User: My target is an XRE family transcriptional regulator from Delftia, possibly just one domain of it. Where does my 67-residue minibinder sit on it?

Target: MNPFKLFFCELDRRGRAEFAERCGTTPGLLSKLVYGGGKVELGLADVMVALGGGRFSLDALPLTERARFQNEARSIGHGRCA

Starting binder: MSLLKLSDKQLEELMDVARNIMKESGGKKSLSSNDFDILSDFLADLVEDLSDDEIEEIIEEIVELVQ

Model: It covers a mostly helical site, where the target offers positive charges at K5, R13, R16 and K32, aromatic rings at F8 and Y35, and a stretch from T26 to L29. Binder helix 1 gathers around target Y35 and reaches K5, while helix 2 spans the rest. All structures and binding effects here are computed predictions, not measurements.

User: Binder N20, in helix 1, lies against target Y35 and hydrogen-bonds to its backbone. Is the N20E variant predicted to be a stronger binder?

Model: No, it is predicted to be far weaker than the start. E20 still touches Y35, but the hydrogen bond goes, as does a backbone hydrogen bond between binder I38 and target S31. Asparagine's amide can donate a hydrogen bond and glutamate's carboxylate cannot, which may explain the loss.

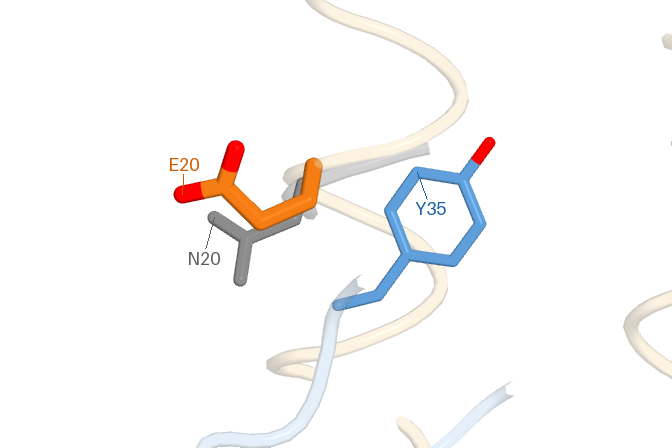
N20E beside target Y35, with the old side chain gray, the new one orange and target residues blue. Dashes in these pictures mark polar contacts in a single prediction; the text counts only contacts that most of the models share.

User: Binder V17, also in helix 1, rests on target Y35 too. V17F: good idea or bad idea for predicted binding?

Model: Bad idea; computed binding drops. F17 touches target S31, Y35 and G36, and binder E24 gains contact with Y35, but binder I38 loses its bond to S31. The large ring may nudge the helices out of position, so touching more of the target need not mean fitting it better.

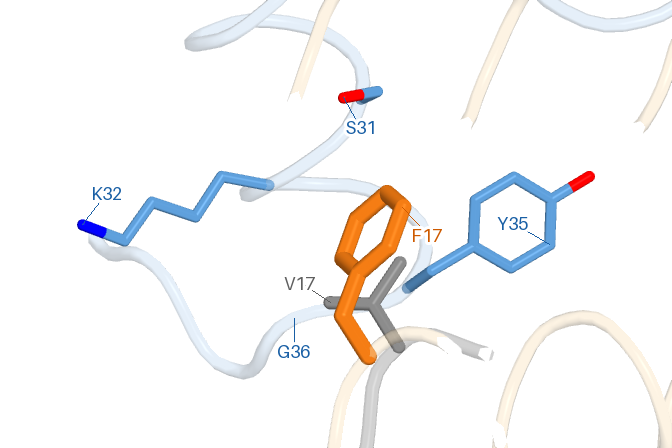
V17F with target S31, K32, Y35 and G36.

User: N20F puts a ring in place of the binder amide that bonds to target Y35's backbone. Is this variant predicted to be the better binder?

Model: No, predicted far worse. The binder cannot be placed reliably, so its new contacts are unknown. Phenylalanine, like glutamate, has no side-chain hydrogen-bond donor, which again suggests that this bond matters.

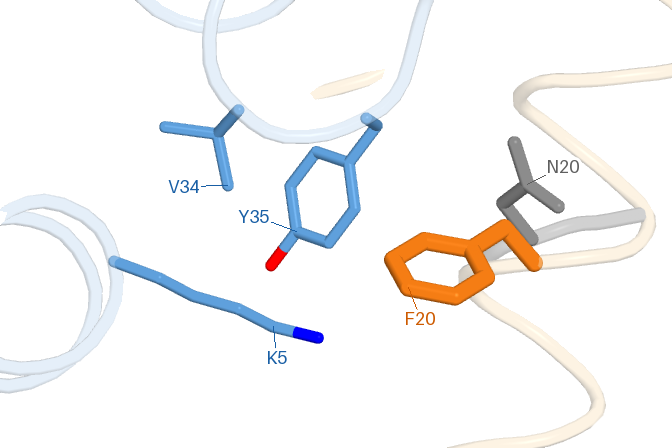
N20F with target K5, V34 and Y35.

User: Binder D45, in helix 2, hydrogen-bonds to target T26 and sits against T26 and G28. Does D45P impair modelled binding?

Model: Yes, predicted binding is severely impaired, and no trustworthy bound arrangement emerges. Proline cannot make aspartate's side-chain bond and tends to distort helices. Either effect could be responsible.

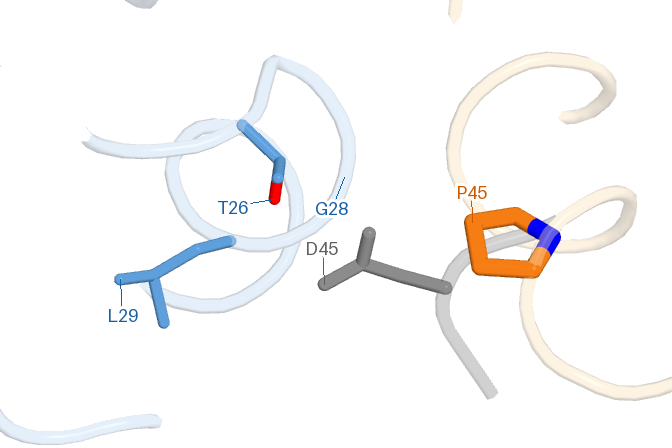
D45P with target T26, G28 and L29.

User: In the binder, E13 of helix 1 grazes target K32, V17 and I21 touch Y35, and D45 bonds to T26. Is E13K/V17T/I21V/D45E expected to bind more strongly?

Model: No, it is expected to be weaker than the start. K13 has no lasting target contact, T17 touches Y35 and G36, and V21 stays on Y35. E45 keeps the T26 bond while resting on G28 and L29. Less hydrophobic cover for Y35 could hurt, as could added positive charge near a basic site, but no single change can be blamed.

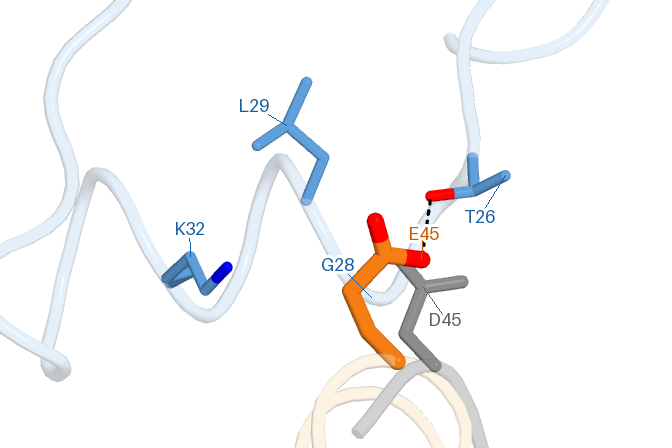
D45E with target T26, G28, L29 and K32.

User: Binder N20 bonds to target Y35, and E24 forms a salt bridge with K5. In helix 2, D37 pairs with target R13, and I38 nestles against F8, R16 and Y35. N20W/E24D/D37Q/I38N: good idea or bad idea?

Model: Bad idea; predicted binding falls sharply, and the binder's placement is too uncertain to assign contacts. Losing the small amide at 20, the charge at 37 or the hydrophobic side chain at 38 could each matter, but this variant cannot separate its changes.

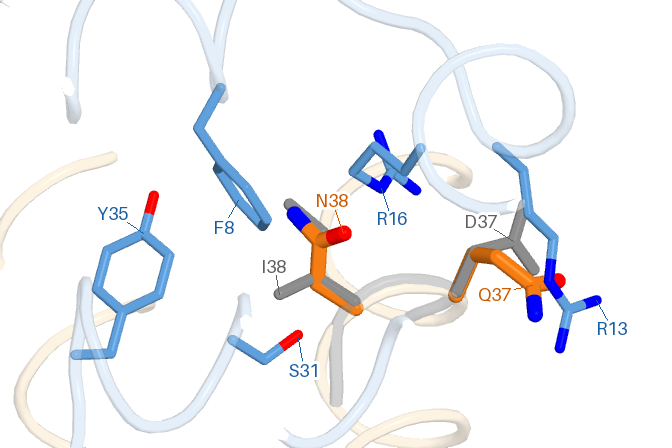
I38N and D37Q, with the variant laid onto the earlier design's pose, near target F8, R13, R16, S31 and Y35.

User: E24Q removes the charge from the binder's helix 1 partner for target K5. Is it predicted to be the better binder?

Model: No, predicted much worse. Q24 hydrogen-bonds to K5, but the salt bridge is gone, along with binder I38's bond to target S31. Glutamine is about the size of glutamate, so charge is probably what counts.

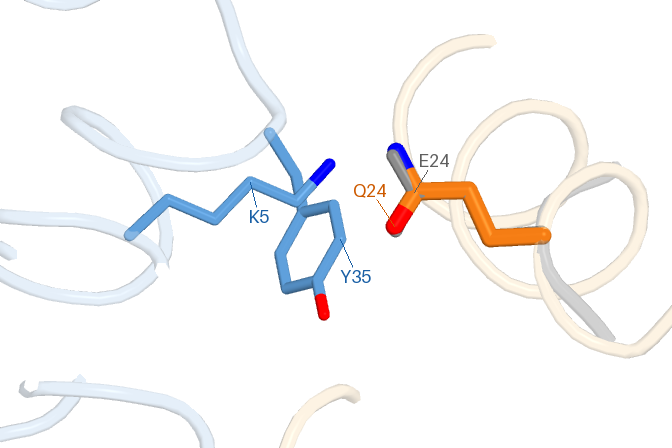
E24Q with target K5 and Y35.

User: Binder D37 lies against target R13 and forms a salt bridge with it. Does D37E impair predicted binding?

Model: Yes, it is predicted to weaken binding, so the start remains the best design so far. E37 touches R13 without the bridge, and binder I38 loses its S31 bond. Binder E13 gains a bridge to target K32, and binder F42 a contact with S31, apparently without compensating. The longer side chain likely carries the charge past its best position.

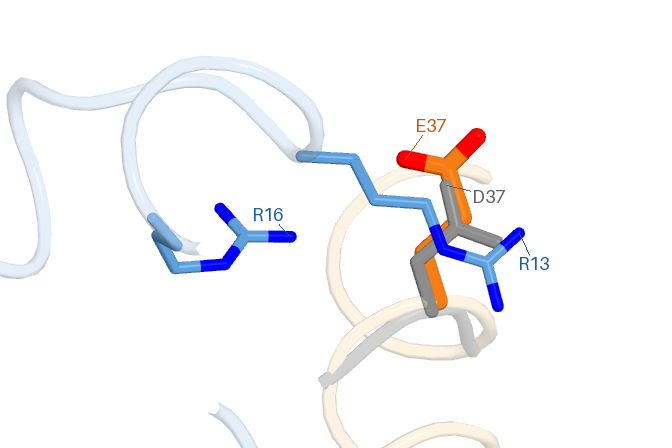
D37E with target R13 and R16.

User: E24D shortens the binder acid that pairs with target K5. On its own, does it give a stronger binder in the predictions?

Model: Yes, predicted stronger, and it becomes the best design so far. D24 keeps the K5 salt bridge and adds a hydrogen bond to target Y35. The shorter side chain seems to hold its carboxylate where it can serve both. The same change is part of N20W/E24D/D37Q/I38N, showing how a poor combination can hide a useful change.

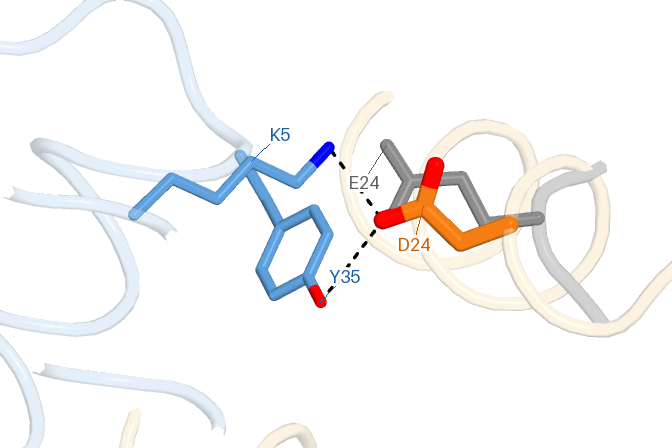
E24D with target K5 and Y35.

User: Binder D16 in helix 1, S33 and L39 in helix 2, and L65 in helix 3 make no consistent target contact. D16T/S33P/L39A/L65M on top of E24D: good idea or bad idea?

Model: Good idea; predicted affinity rises, and all four changes join E24D in the best design so far. T16 only brushes target Y35, and the others still have no regular partner, so contacts do not explain the gain. An effect on the binder's own shape is possible, but no one change can take the credit.

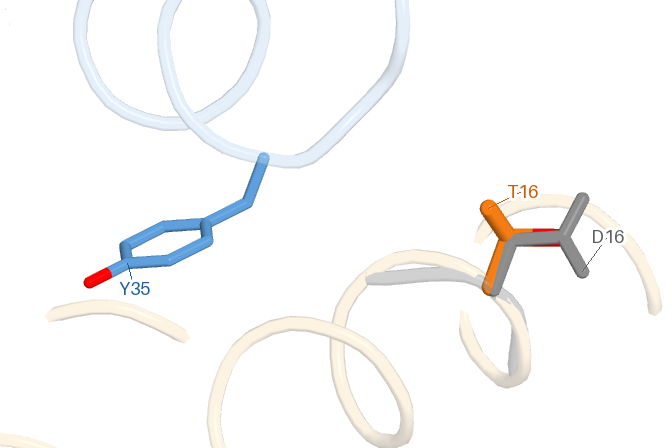
D16T beside target Y35.

User: Binder D24 now pairs with target K5, and both touches and hydrogen-bonds to Y35. Is the D24W variant predicted to bind better?

Model: No, predicted far worse than the best design so far. W24 lies against target M1, K5 and Y35 but makes neither polar interaction. Binder I38 loses its S31 bond, and binder D45 loses a hydrogen bond it otherwise makes to target L29's backbone. Bulk seems a poor substitute for a well-placed negative charge.

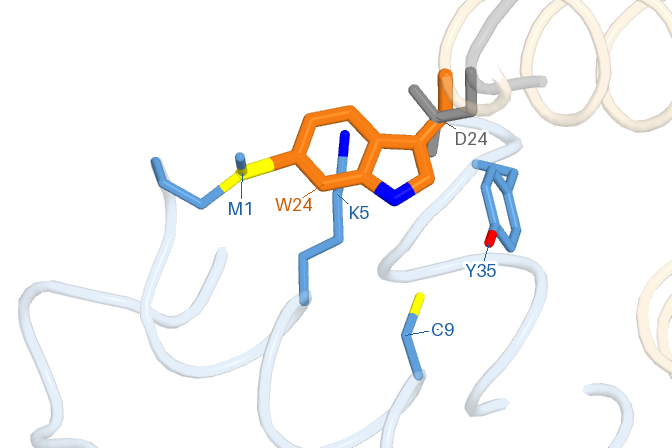
D24W with target M1, K5, C9 and Y35.

User: Binder E13 has no stable target contact in the best design so far. Does E13Q impair computed binding?

Model: No; predicted binding is left about intact, and the change is not carried forward. Q13 has no lasting partner either. Unlike at position 24, neutralizing this acid appears harmless, probably because there is no persistent salt bridge to lose.

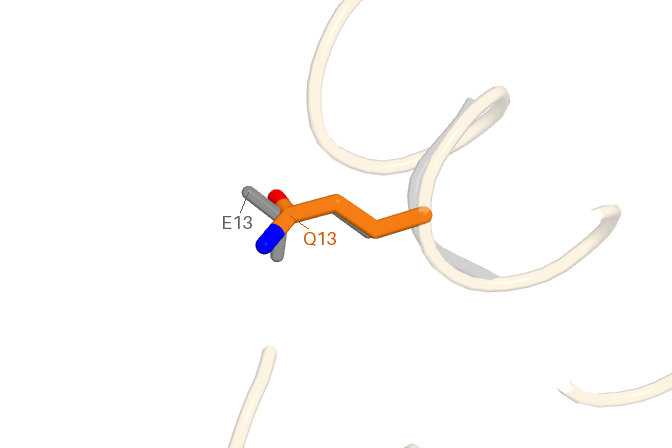
E13Q, with no target residue close enough to draw.

User: Binder S25, in helix 1, does not consistently touch the target. Is the S25A variant modelled as a stronger binder?

Model: No, it is predicted to bind about as well, so S25 stays. A25 also makes no regular contact, suggesting that the serine hydroxyl contributes little to the interface despite being next to D24.

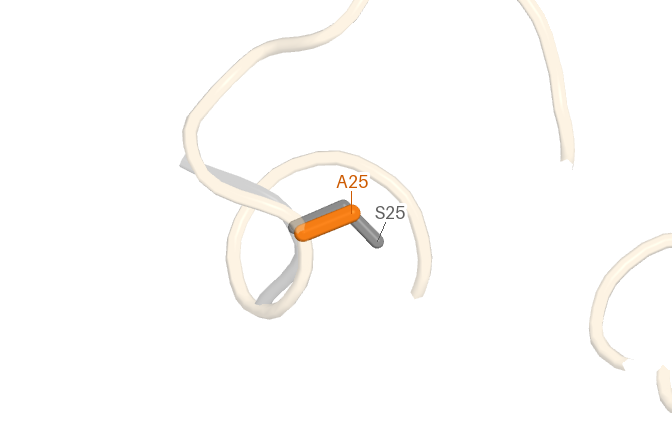
S25A, with no target residue within drawing range.

User: Binder N20 and D24 engage target Y35, with D24 also pairing with K5. In helix 2, N34 hydrogen-bonds to target R16 and F42 leans on K32. N20G/D24E/N34I/F42M: good idea or bad idea?

Model: Bad idea; computed binding drops steeply, with no dependable pose to inspect. The variant removes two hydrogen-bonding amides, reverses E24D and swaps a ring for a flexible chain. Glycine may also loosen helix 1. How much each contributes is unresolved.

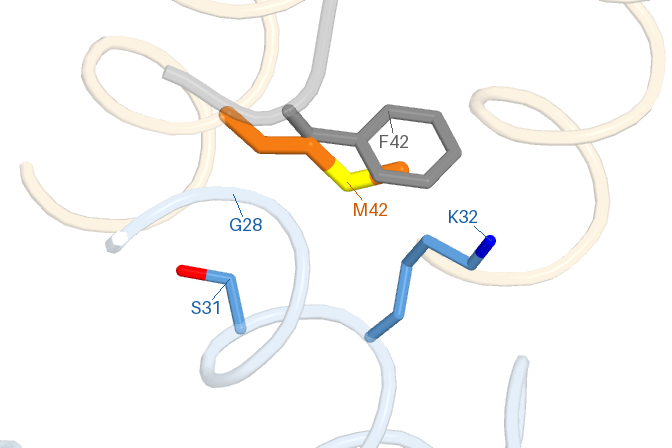
F42M with target G28, S31 and K32.

User: Binder L4 sits in a loop near the N-terminus, without sustained target contact. Is L4G predicted to be the better binder?

Model: No, predicted comparable, and L4 is kept. G4 does not engage the target either, so this side chain probably has little role at the interface.

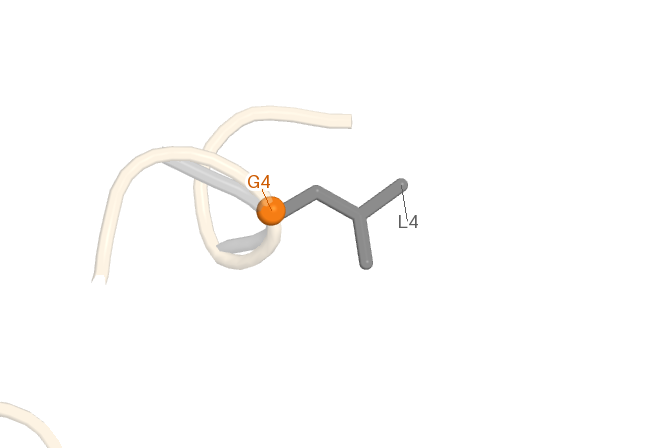
L4G, with no target residue near enough to show.

User: Binder N34 hydrogen-bonds to target R16. Does N34K impair predicted binding?

Model: Yes, modelled binding is impaired, so N34 stays. K34 touches target C9 and bonds to its backbone, but gives up the R16 bond and brings a positive charge near that arginine. Binder D45 also loses its packing against T26 and its L29 backbone bond. Repulsion plausibly shifts helix 2.

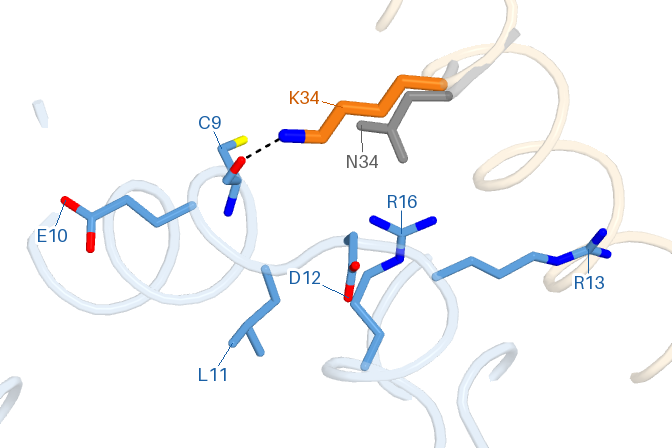
N34K with target C9 through R13, and R16.

User: Binder D41, in helix 2, forms a salt bridge with target R13 and touches P27. Is the D41Y variant expected to be a stronger binder?

Model: No, it is predicted to be weaker, and D41 stays. Y41 rests against R13 and P27 and bonds to R13's backbone. Binder N34 gains a hydrogen bond to target C9's backbone, and binder S40 one to R13. These additions apparently cannot replace the lost salt bridge.

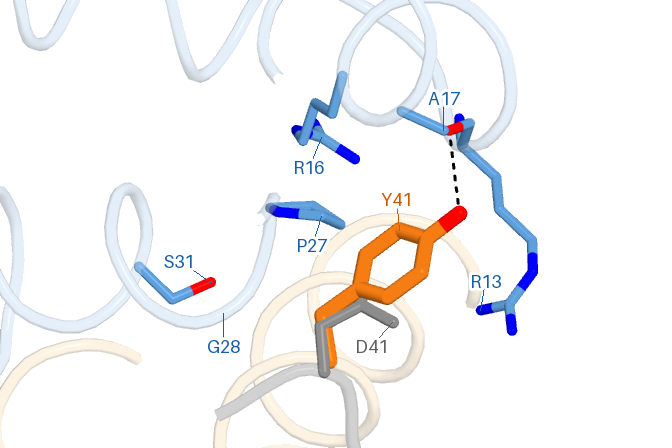
D41Y with target R13, R16, A17, P27, G28 and S31.

User: Which design is best overall?

Model: It is D16T/E24D/S33P/L39A/L65M, predicted to bind far better than the start, with a confidently modelled interface.

Final binder: MSLLKLSDKQLEELMTVARNIMKDSGGKKSLSPNDFDIASDFLADLVEDLSDDEIEEIIEEIVEMVQ

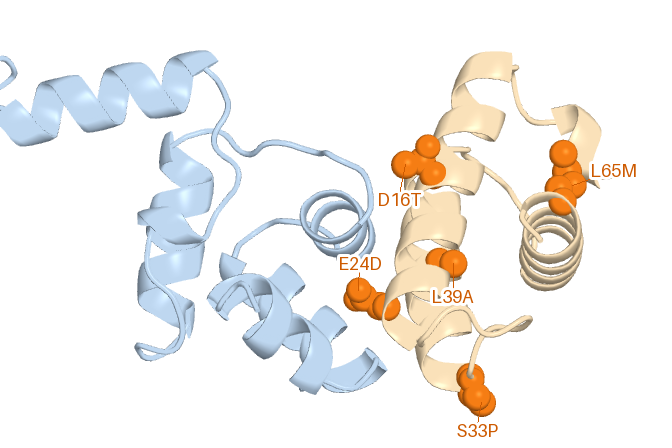
The whole final complex, with the target pale blue, the binder pale orange and side chains that differ from the start as orange spheres.

User: What does this target want from a binder?

Model: The predictions favor compact side chains around target Y35: aliphatic V17 and I21, an amide at N20 to bond to its backbone, and a short acid at D24 that reaches both Y35 and K5.

On binder helix 2, they favor aspartates at 37 and 41 for target R13, neutral N34 beside R16, and D45 bonding to T26 and L29. Hydrophobic binder I38 meets target F8, R16 and Y35, and F42 covers K32, though neither is changed alone. Binder positions 4, 13 and 25 tolerate the single changes tried.

The predictions argue against aromatic rings at binder positions 17, 20, 24 and 41, proline at 45, positive charge near target R16, and neutralizing the acid at 24. Even on this basic surface, an acid needs the right place and reach: glutamate fares worse than asparagine at 20, and worse than aspartate at 24 and 37.